Fitting a nanobody to a BrnT family toxin

This site on a BrnT family toxin from Planktothricoides mixes greasy side chains with acidic groups and exposed backbone along its strands and loops. A binder has to cover the nonpolar parts while finding partners for the polar groups it takes away from water.

Target sequence: MQLRFEWHEEKAENNLKKHGISFEEAKTVFNDPLSITIADSQHSDNEDRYIDIGRSSQGQLLVVVYTERQANIRIISCRKATKTERKIYEQS

Starting nanobody: QVQLQESGGGLVQAGGSLRLSCAASGSLSDYHRAGWYRQAPGKQREFVAISKRFATYYAGSVKGRFTISRDNAKNTVYLQMNSLEPEDTAVYYCNVQKGNKNYWGQGTQVTVSA

The predicted pose of the binder on its target:
Amino acid sequence: MQLRFEWHEEKAENNLKKHGISFEEAKTVFNDPLSITIADSQHSDNEDRYIDIGRSSQGQLLVVVYTERQANIRIISCRKATKTERKIYEQS
Amino acid sequence: QVQLQESGGGLVQAGGSLRLSCAASGSLSDYHRAGWYRQAPGKQREFVAISKRFATYYAGSVKGRFTISRDNAKNTVYLQMNSLEPEDTAVYYCNVQKGNKNYWGQGTQVTVSA
């Protein structure tokens, strides 16, 4: 079964302005078999949110925040990984 | 502390099948990633199959022949290996991710004779 992605286009535009990362690139992190998934406890009160740290198709190490909606992955935000997050990914 | 115990390795002729098992301590539903890696003598360790919440991933050399699965009730990860080739000979390692930490088993030897 292929992954299905969704997002609000206004959020994608704002994320591109703020972080320089498109959601089209962010979704490619889910093709990284070595990505790390962490539950996002700060935002889990209404629906489960997750954080993936992984490499995009362009080779960047990204942090992607998302939820699961039915059979879809809803991307909420994406940014480049920090130095600390890169070490976590590399040590995994 | 997570403990992993692999089993099911052994000697098999080319074309044969084996099923590896990896029993995990604690609840397997807490692990965001579970998978199998292998290392042949003189080679780098490579991923074989990885199971995540949304998808499974296979190395190209095993796609179509190997299947990863989980049994959360038994806290066990399986690797069904069909159509084995001598090139599949390696020590196979179980791996799980919980939080930001990875845990590894001790490995089980798989040997495929021509």
């Amino acid at each position: 079964m292929q992954l299905r992605f969704e997002w609000h286009e206004e959020k994608a535009e704002n994320n591109l302005k703020k972080h320089g990362i498109s959601f089209e690139e962010a979704k490619t992190v889910f093709n990284d078999p070595l990505s790390i998934t962490i539950a996002d406890s700060q935002h889990s009160d209404n629906e489960d949110r997750y954080i993936d740290i992984g490499r995009s198709s362009q080779g960047q190490l990204l942090v992607v925040v998302y939820t699961e909606r039915q059979a879809n992955i809803r991307i909420i935000s994406c940014r480049k990984a920090t130095k600390t997050e890169r070490k976590i990914y590399e040590q995994s | 502390q997570v403990q992993l115990q692999e089993s099911g390795g052994g000697l098999v002729q080319a074309g044969g099948s084996l099923r590896l098992s990896c029993a995990a301590s604690g609840s397997l539903s807490d692990y965001h990633r579970a998978g199998w890696y292998r290392q042949a003598p003189g080679k780098q360790r490579e991923f074989v199959a990885i199971s995540k919440r949304f998808a499974t991933y296979y190395a190209g050399s095993v796609k179509g022949r190997f299947t990863i699965s989980r049994d959360n009730a038994k806290n066990t990860v399986y690797l069904q290996m069909n159509s084995l080739e001598p090139e599949d000979t390696a020590v196979y390692y179980c791996n799980v991710q919980k939080g930001n930490k990875n845990y590894w088993g001790q490995g089980t030897q798989v040997t495929v004779s021509a």

Numbering is sequential along each chain rather than by an antibody scheme. All complexes here are modelled, and every binding outcome is a prediction drawn from them.

At the start, the binder's CDR2 supplies much of the interface: Lys52 hydrogen-bonds to the target loop around Ser35, Arg53 pairs with target Glu68, and Phe54 lies against target Leu3, Tyr66, Glu68 and Ile73.

H32T+R33E+I50Y ranks worse than the start. The binder has no reliable placement, so the new contacts are unknown. Arg33 had donated a hydrogen bond to the backbone of target Leu34, which glutamate cannot do, and tyrosine may be too bulky where Ile50 met target Pro33.

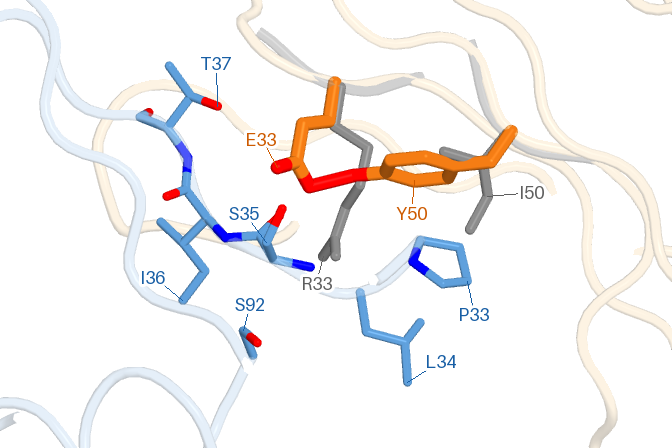
R33E and I50Y overlaid on the earlier pose near target Pro33, Leu34 and Ser35, with old side chains gray, new ones orange and target residues blue. Each close-up shows one of several predicted models, with close polar atoms joined by dashes; the text follows the consensus of the predictions, so the two can differ.

F54Y+Y57F is predicted to bind far more tightly and becomes the best design so far. Tyr54 keeps target Leu3 and Ile73, exchanges Tyr66 and Glu68 for Phe30, and hydrogen-bonds to target Asp52. Phe57 loses a bond to the backbone of target Phe30 but still covers Asn31 and Pro33. A hydroxyl seems more useful at 54 than at 57, though the two changes are not separated.

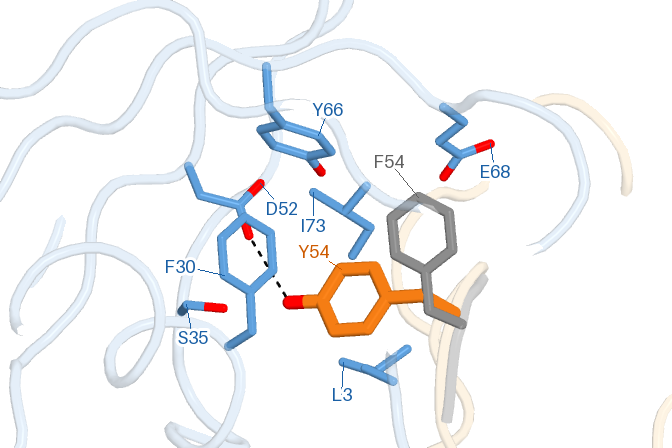
F54Y among target Leu3, Phe30, Asp52 and Ile73.

With H32F+Y54W added to that design, computed binding goes down. Both rings reach further, Phe32 to target Ala39 and Trp54 to target Tyr66 and Glu68, but the bond to target Asp52 disappears. The extra packing apparently does not repay that loss.

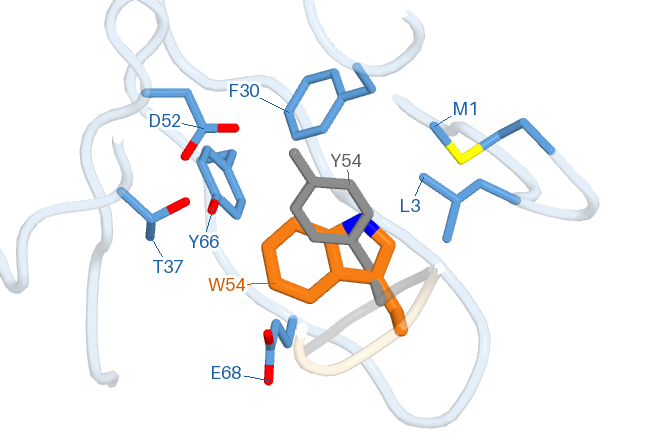
Y54W beside target Leu3, Phe30, Asp52 and Tyr66.

K52R+Y54H+F57N ranks far worse, and the complex is too uncertain to interpret. Arginine may not fit where Lys52 bonded to target Ser35, while histidine and asparagine offer less nonpolar surface than the rings they replace.

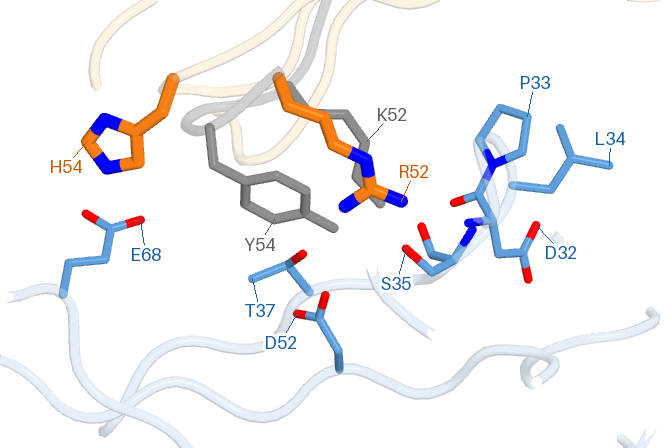
Y54H and K52R on the earlier pose, near target Ser35, Thr37 and Asp52.

H32N+R53P+Y54F is predicted to bind much more weakly, with no dependable pose. Proline cannot reproduce Arg53's salt bridge to target Glu68 or its hydrogen bond to target Tyr50, and it may distort CDR2. Phe54 also lacks the hydroxyl that reached target Asp52.

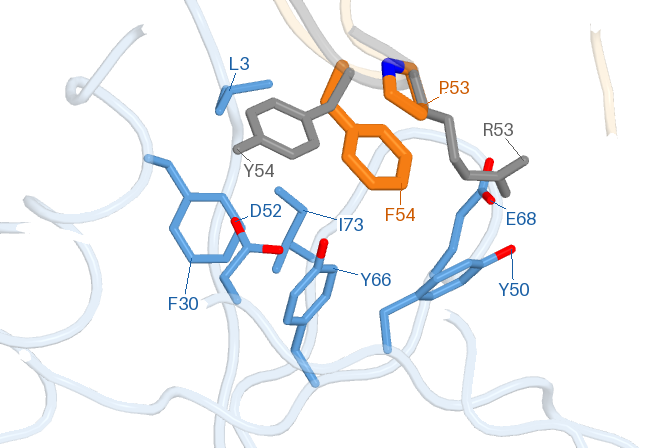
Y54F and R53P near target Tyr50, Asp52 and Glu68.

R53K+Y54F+F57L also ranks far worse and leaves the placement unresolved. Lysine keeps the charge but lacks arginine's flat, hydrogen-bonding end, which may suit target Tyr50 and Glu68. Losing the hydroxyl at 54 and the ring at 57 could matter as well.

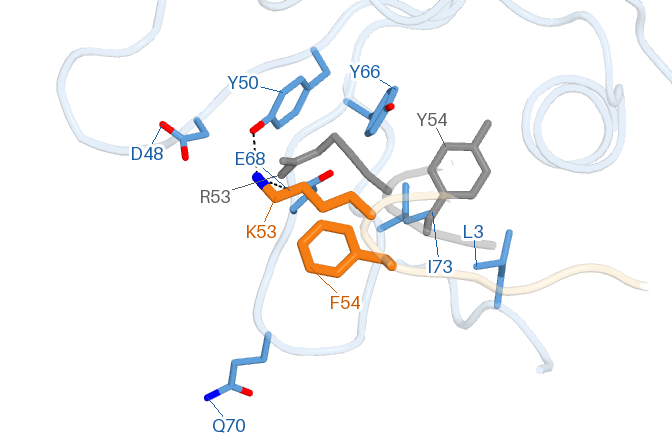
Y54F and R53K near target Leu3, Tyr50 and Glu68.

Computed binding goes up with H32E+T56I+N102A, now the best design so far. Glu32 keeps target Thr37 but leaves Tyr50, Ala102 meets target Ser92 as asparagine did, and position 56 still makes no lasting contact. Binder Lys52 gains a hydrogen bond to Thr37, which may help, but no single change can be credited.

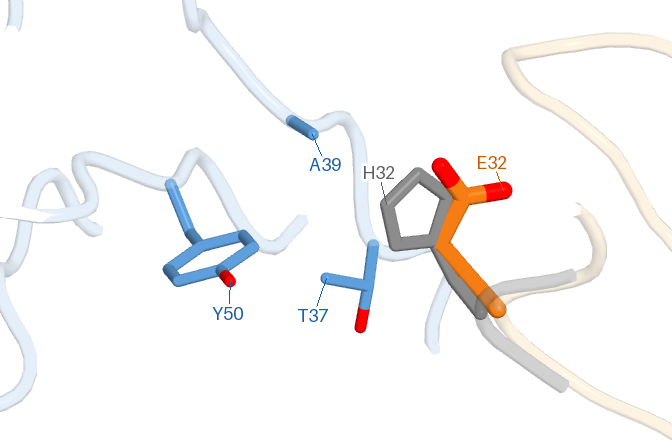
H32E beside target Thr37, Ala39 and Tyr50.

R53N+Q97L+A102H ranks far worse. Asn53 still hydrogen-bonds to target Glu68, but the salt bridge and the hold on target Tyr50 are gone. Leu97 stays on target Ile36, His102 bonds to the backbone of target Ser92, and binder Tyr31 takes over from Glu32 at target Thr37. None of this appears to make up for the arginine.

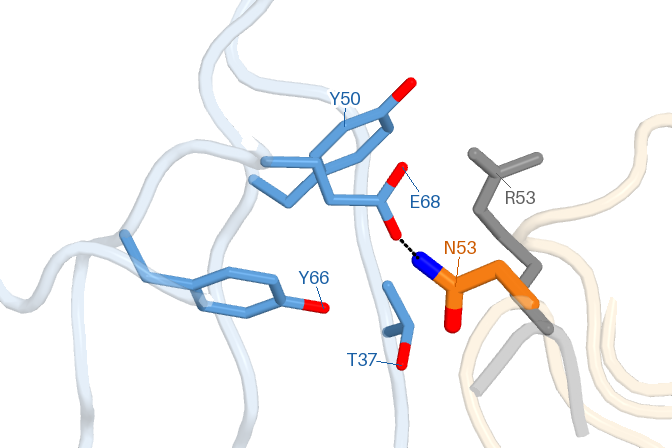
R53N near target Tyr50 and Glu68.

E32Y+Y54W is predicted to bind more weakly. Tyr32 adds packing on target Tyr50 and Trp54 on target Tyr66, but Tyr54's hydrogen bonds, which by now reach both target Ser35 and Asp52, are lost. So is the bond from binder Lys52 to target Thr37. Again, larger rings seem a poor trade for polar contacts.

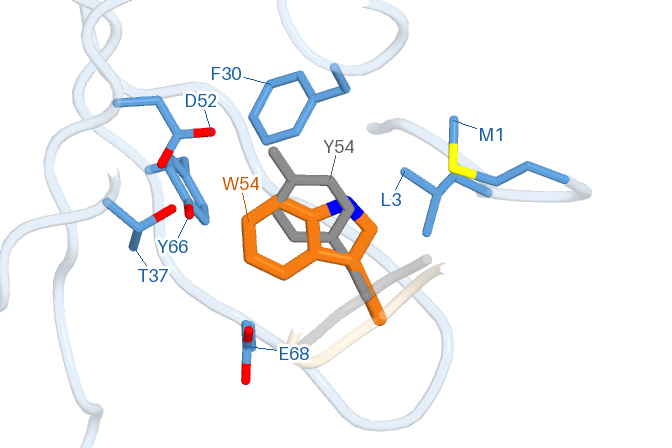
Y54W near target Phe30, Thr37, Asp52 and Tyr66.

For I50L+R53N, computed binding drops sharply and no clear pose emerges. Leucine reshapes the contact with target Pro33, but the likelier cause is the missing Arg53, since every design without it has fared badly.

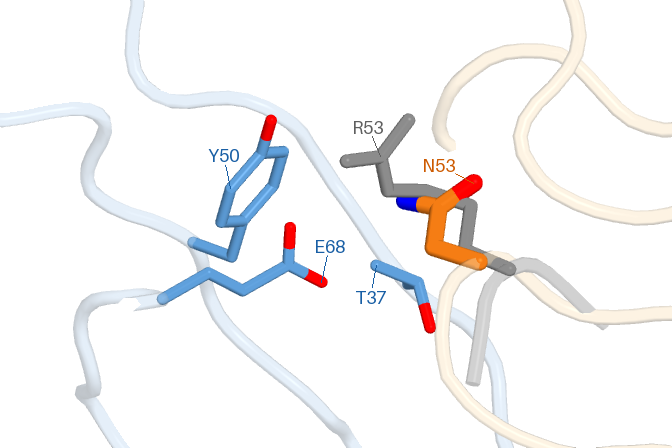
R53N with target Thr37, Tyr50 and Glu68.

E32F+Y54R+G99L ranks far worse. Arg54 forms a salt bridge with target Glu68 and bonds to the backbone of Gln70, but abandons target Phe30, Ser35 and Asp52. Phe32 spreads onto target Ala39 and Tyr50, Leu99 only grazes the target as glycine did, and binder Lys52 loses target Thr37. A new charge pair seems not to replace the tyrosine's fit.

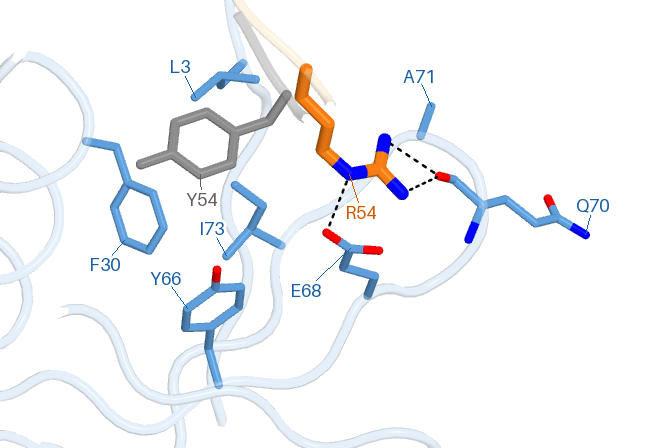
Y54R near target Leu3, Glu68, Gln70 and Ile73.

A34V+I50V+N100I is predicted to bind more tightly and is carried forward as the best design so far. Asn100 only brushed target Ile88, whereas Ile100 rests against both Ile38 and Ile88, a natural match of nonpolar side chains. Val50 keeps target Pro33, and position 34 remains out of steady contact. Ile100 is the plausible source of the gain, though it is not tested alone.

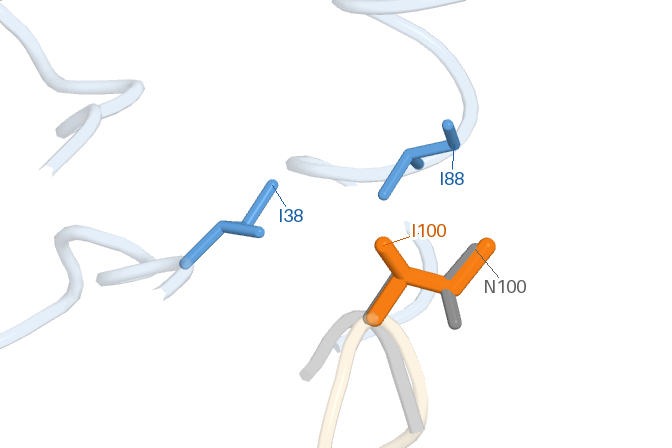
N100I beside target Ile38 and Ile88.

R33L+Y54I+F57S ranks far worse, without a trustworthy pose. Leucine cannot make Arg33's bonds to the backbone of target Leu34 and Ser35, isoleucine has no hydroxyl for target Asp52, and serine offers little cover for target Pro33.

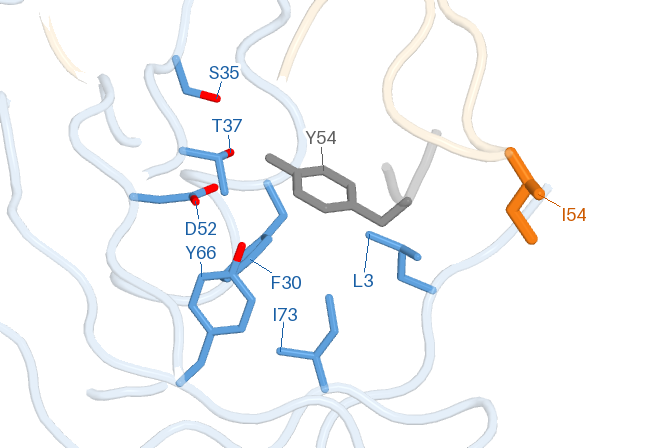
Y54I superimposed on the earlier pose near target Phe30, Ser35 and Asp52.

Computed binding falls steeply with E32H+Y54V+Q97Y. Val54 touches target Leu3 and Ile73 but loses Phe30 and the tyrosine's hydrogen bonds. Tyr97 leaves target Ile36 and Thr37 for Ser92, which binder Ala102 no longer meets. His32 picks up Ile36 and the Thr37 backbone, apparently too little to compensate.

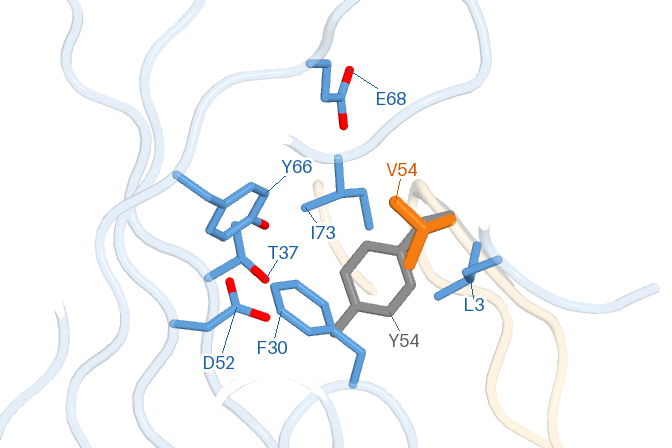
Y54V among target Leu3, Phe30, Asp52 and Ile73.

R33L+Y54M+F57V is predicted to bind far more weakly, and its placement is uncertain. All three replacements are nonpolar, so the likely costs are the hydrogen bonds from Arg33 and Tyr54, along with Phe57's flat face against target Asn31 and Pro33.

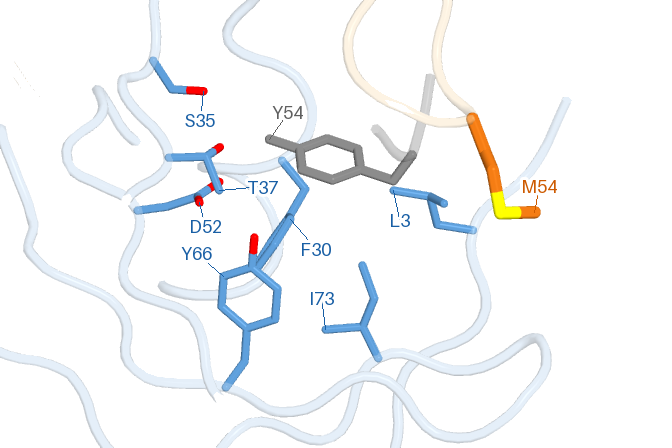
Y54M placed on the earlier pose near target Leu3, Phe30 and Asp52.

K52E+Y54L+G99Y ranks far worse, with no convincing complex to inspect. Glutamate reverses the charge of the lysine that bonded to target Ser35 and Thr37, plausibly a poor choice near the target's Asp32 and Asp52. Leu54 cannot make the tyrosine's hydrogen bonds, and the effect of Tyr99 is unclear.

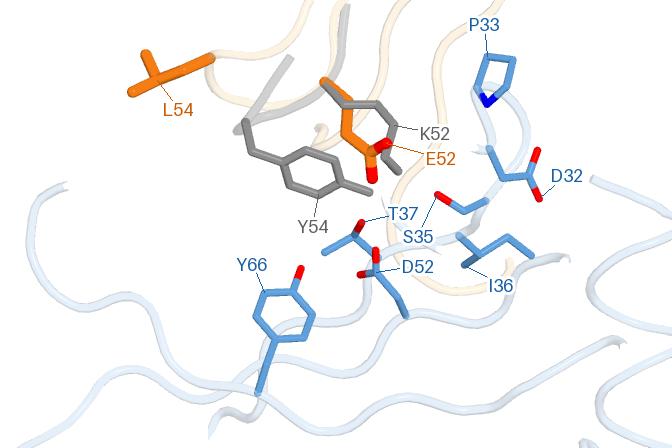
Y54L and K52E overlaid on the earlier pose near target Asp32, Ser35, Thr37 and Asp52.

With Y54W+Q97N+K98L, computed binding goes down a long way. Trp54 again gains target Tyr66 at the expense of Ser35 and Asp52. The shorter Asn97 loses the bond to the target Thr37 backbone and scarcely reaches Ile36, while position 98 stays out of steady contact. Binder Glu32 and Lys52 also let go of Thr37, suggesting a wider loosening despite binder Tyr31 meeting target Tyr50.

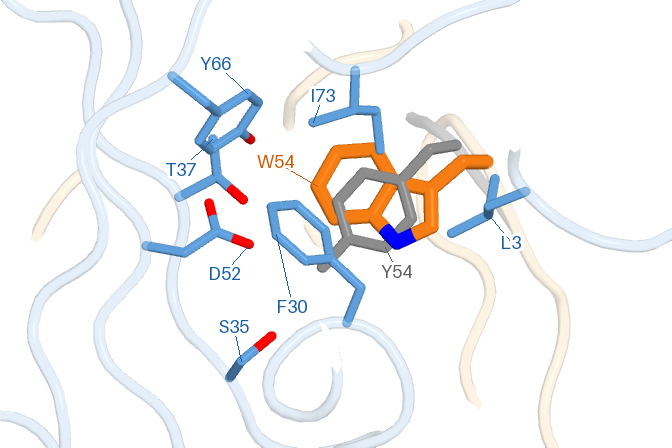
Y54W near target Ser35, Thr37, Asp52 and Tyr66.

The best design overall carries H32E+A34V+I50V+F54Y+T56I+Y57F+N100I+N102A. It ranks far better than the start, and its interface is modelled with confidence.

Final nanobody: QVQLQESGGGLVQAGGSLRLSCAASGSLSDYERVGWYRQAPGKQREFVAVSKRYAIFYAGSVKGRFTISRDNAKNTVYLQMNSLEPEDTAVYYCNVQKGIKAYWGQGTQVTVSA

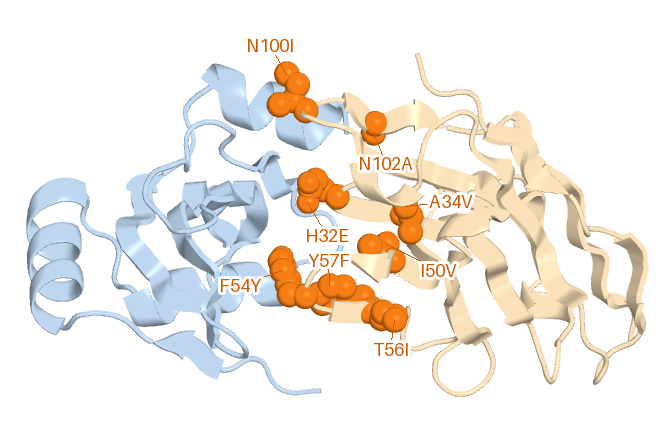
The final complex, with the target pale blue, the binder pale orange and side chains that differ from the start as orange spheres.

The predictions favor a binder anchored by CDR2. Position 54 suits tyrosine, with its ring on target Leu3 and Phe30 and its hydroxyl at Ser35 and Asp52. Position 53 suits arginine, engaging target Tyr50 and Glu68. Binder Lys52, Arg33 and Gln97 supply hydrogen bonds along the target stretch from Leu34 to Thr37. Around this polar center, the favored side chains are nonpolar: binder Phe47, Val50 and Phe57 on target Pro33, and Ile100 on target Ile38 and Ile88.

The predictions disfavor replacing Tyr54, even with a larger ring, or giving up the basic residues at 33, 52 and 53. Phenylalanine or tyrosine at 32 adds contact but appears only in designs that rank worse. Because every design combines changes, these preferences are inferences, best supported at positions 53 and 54.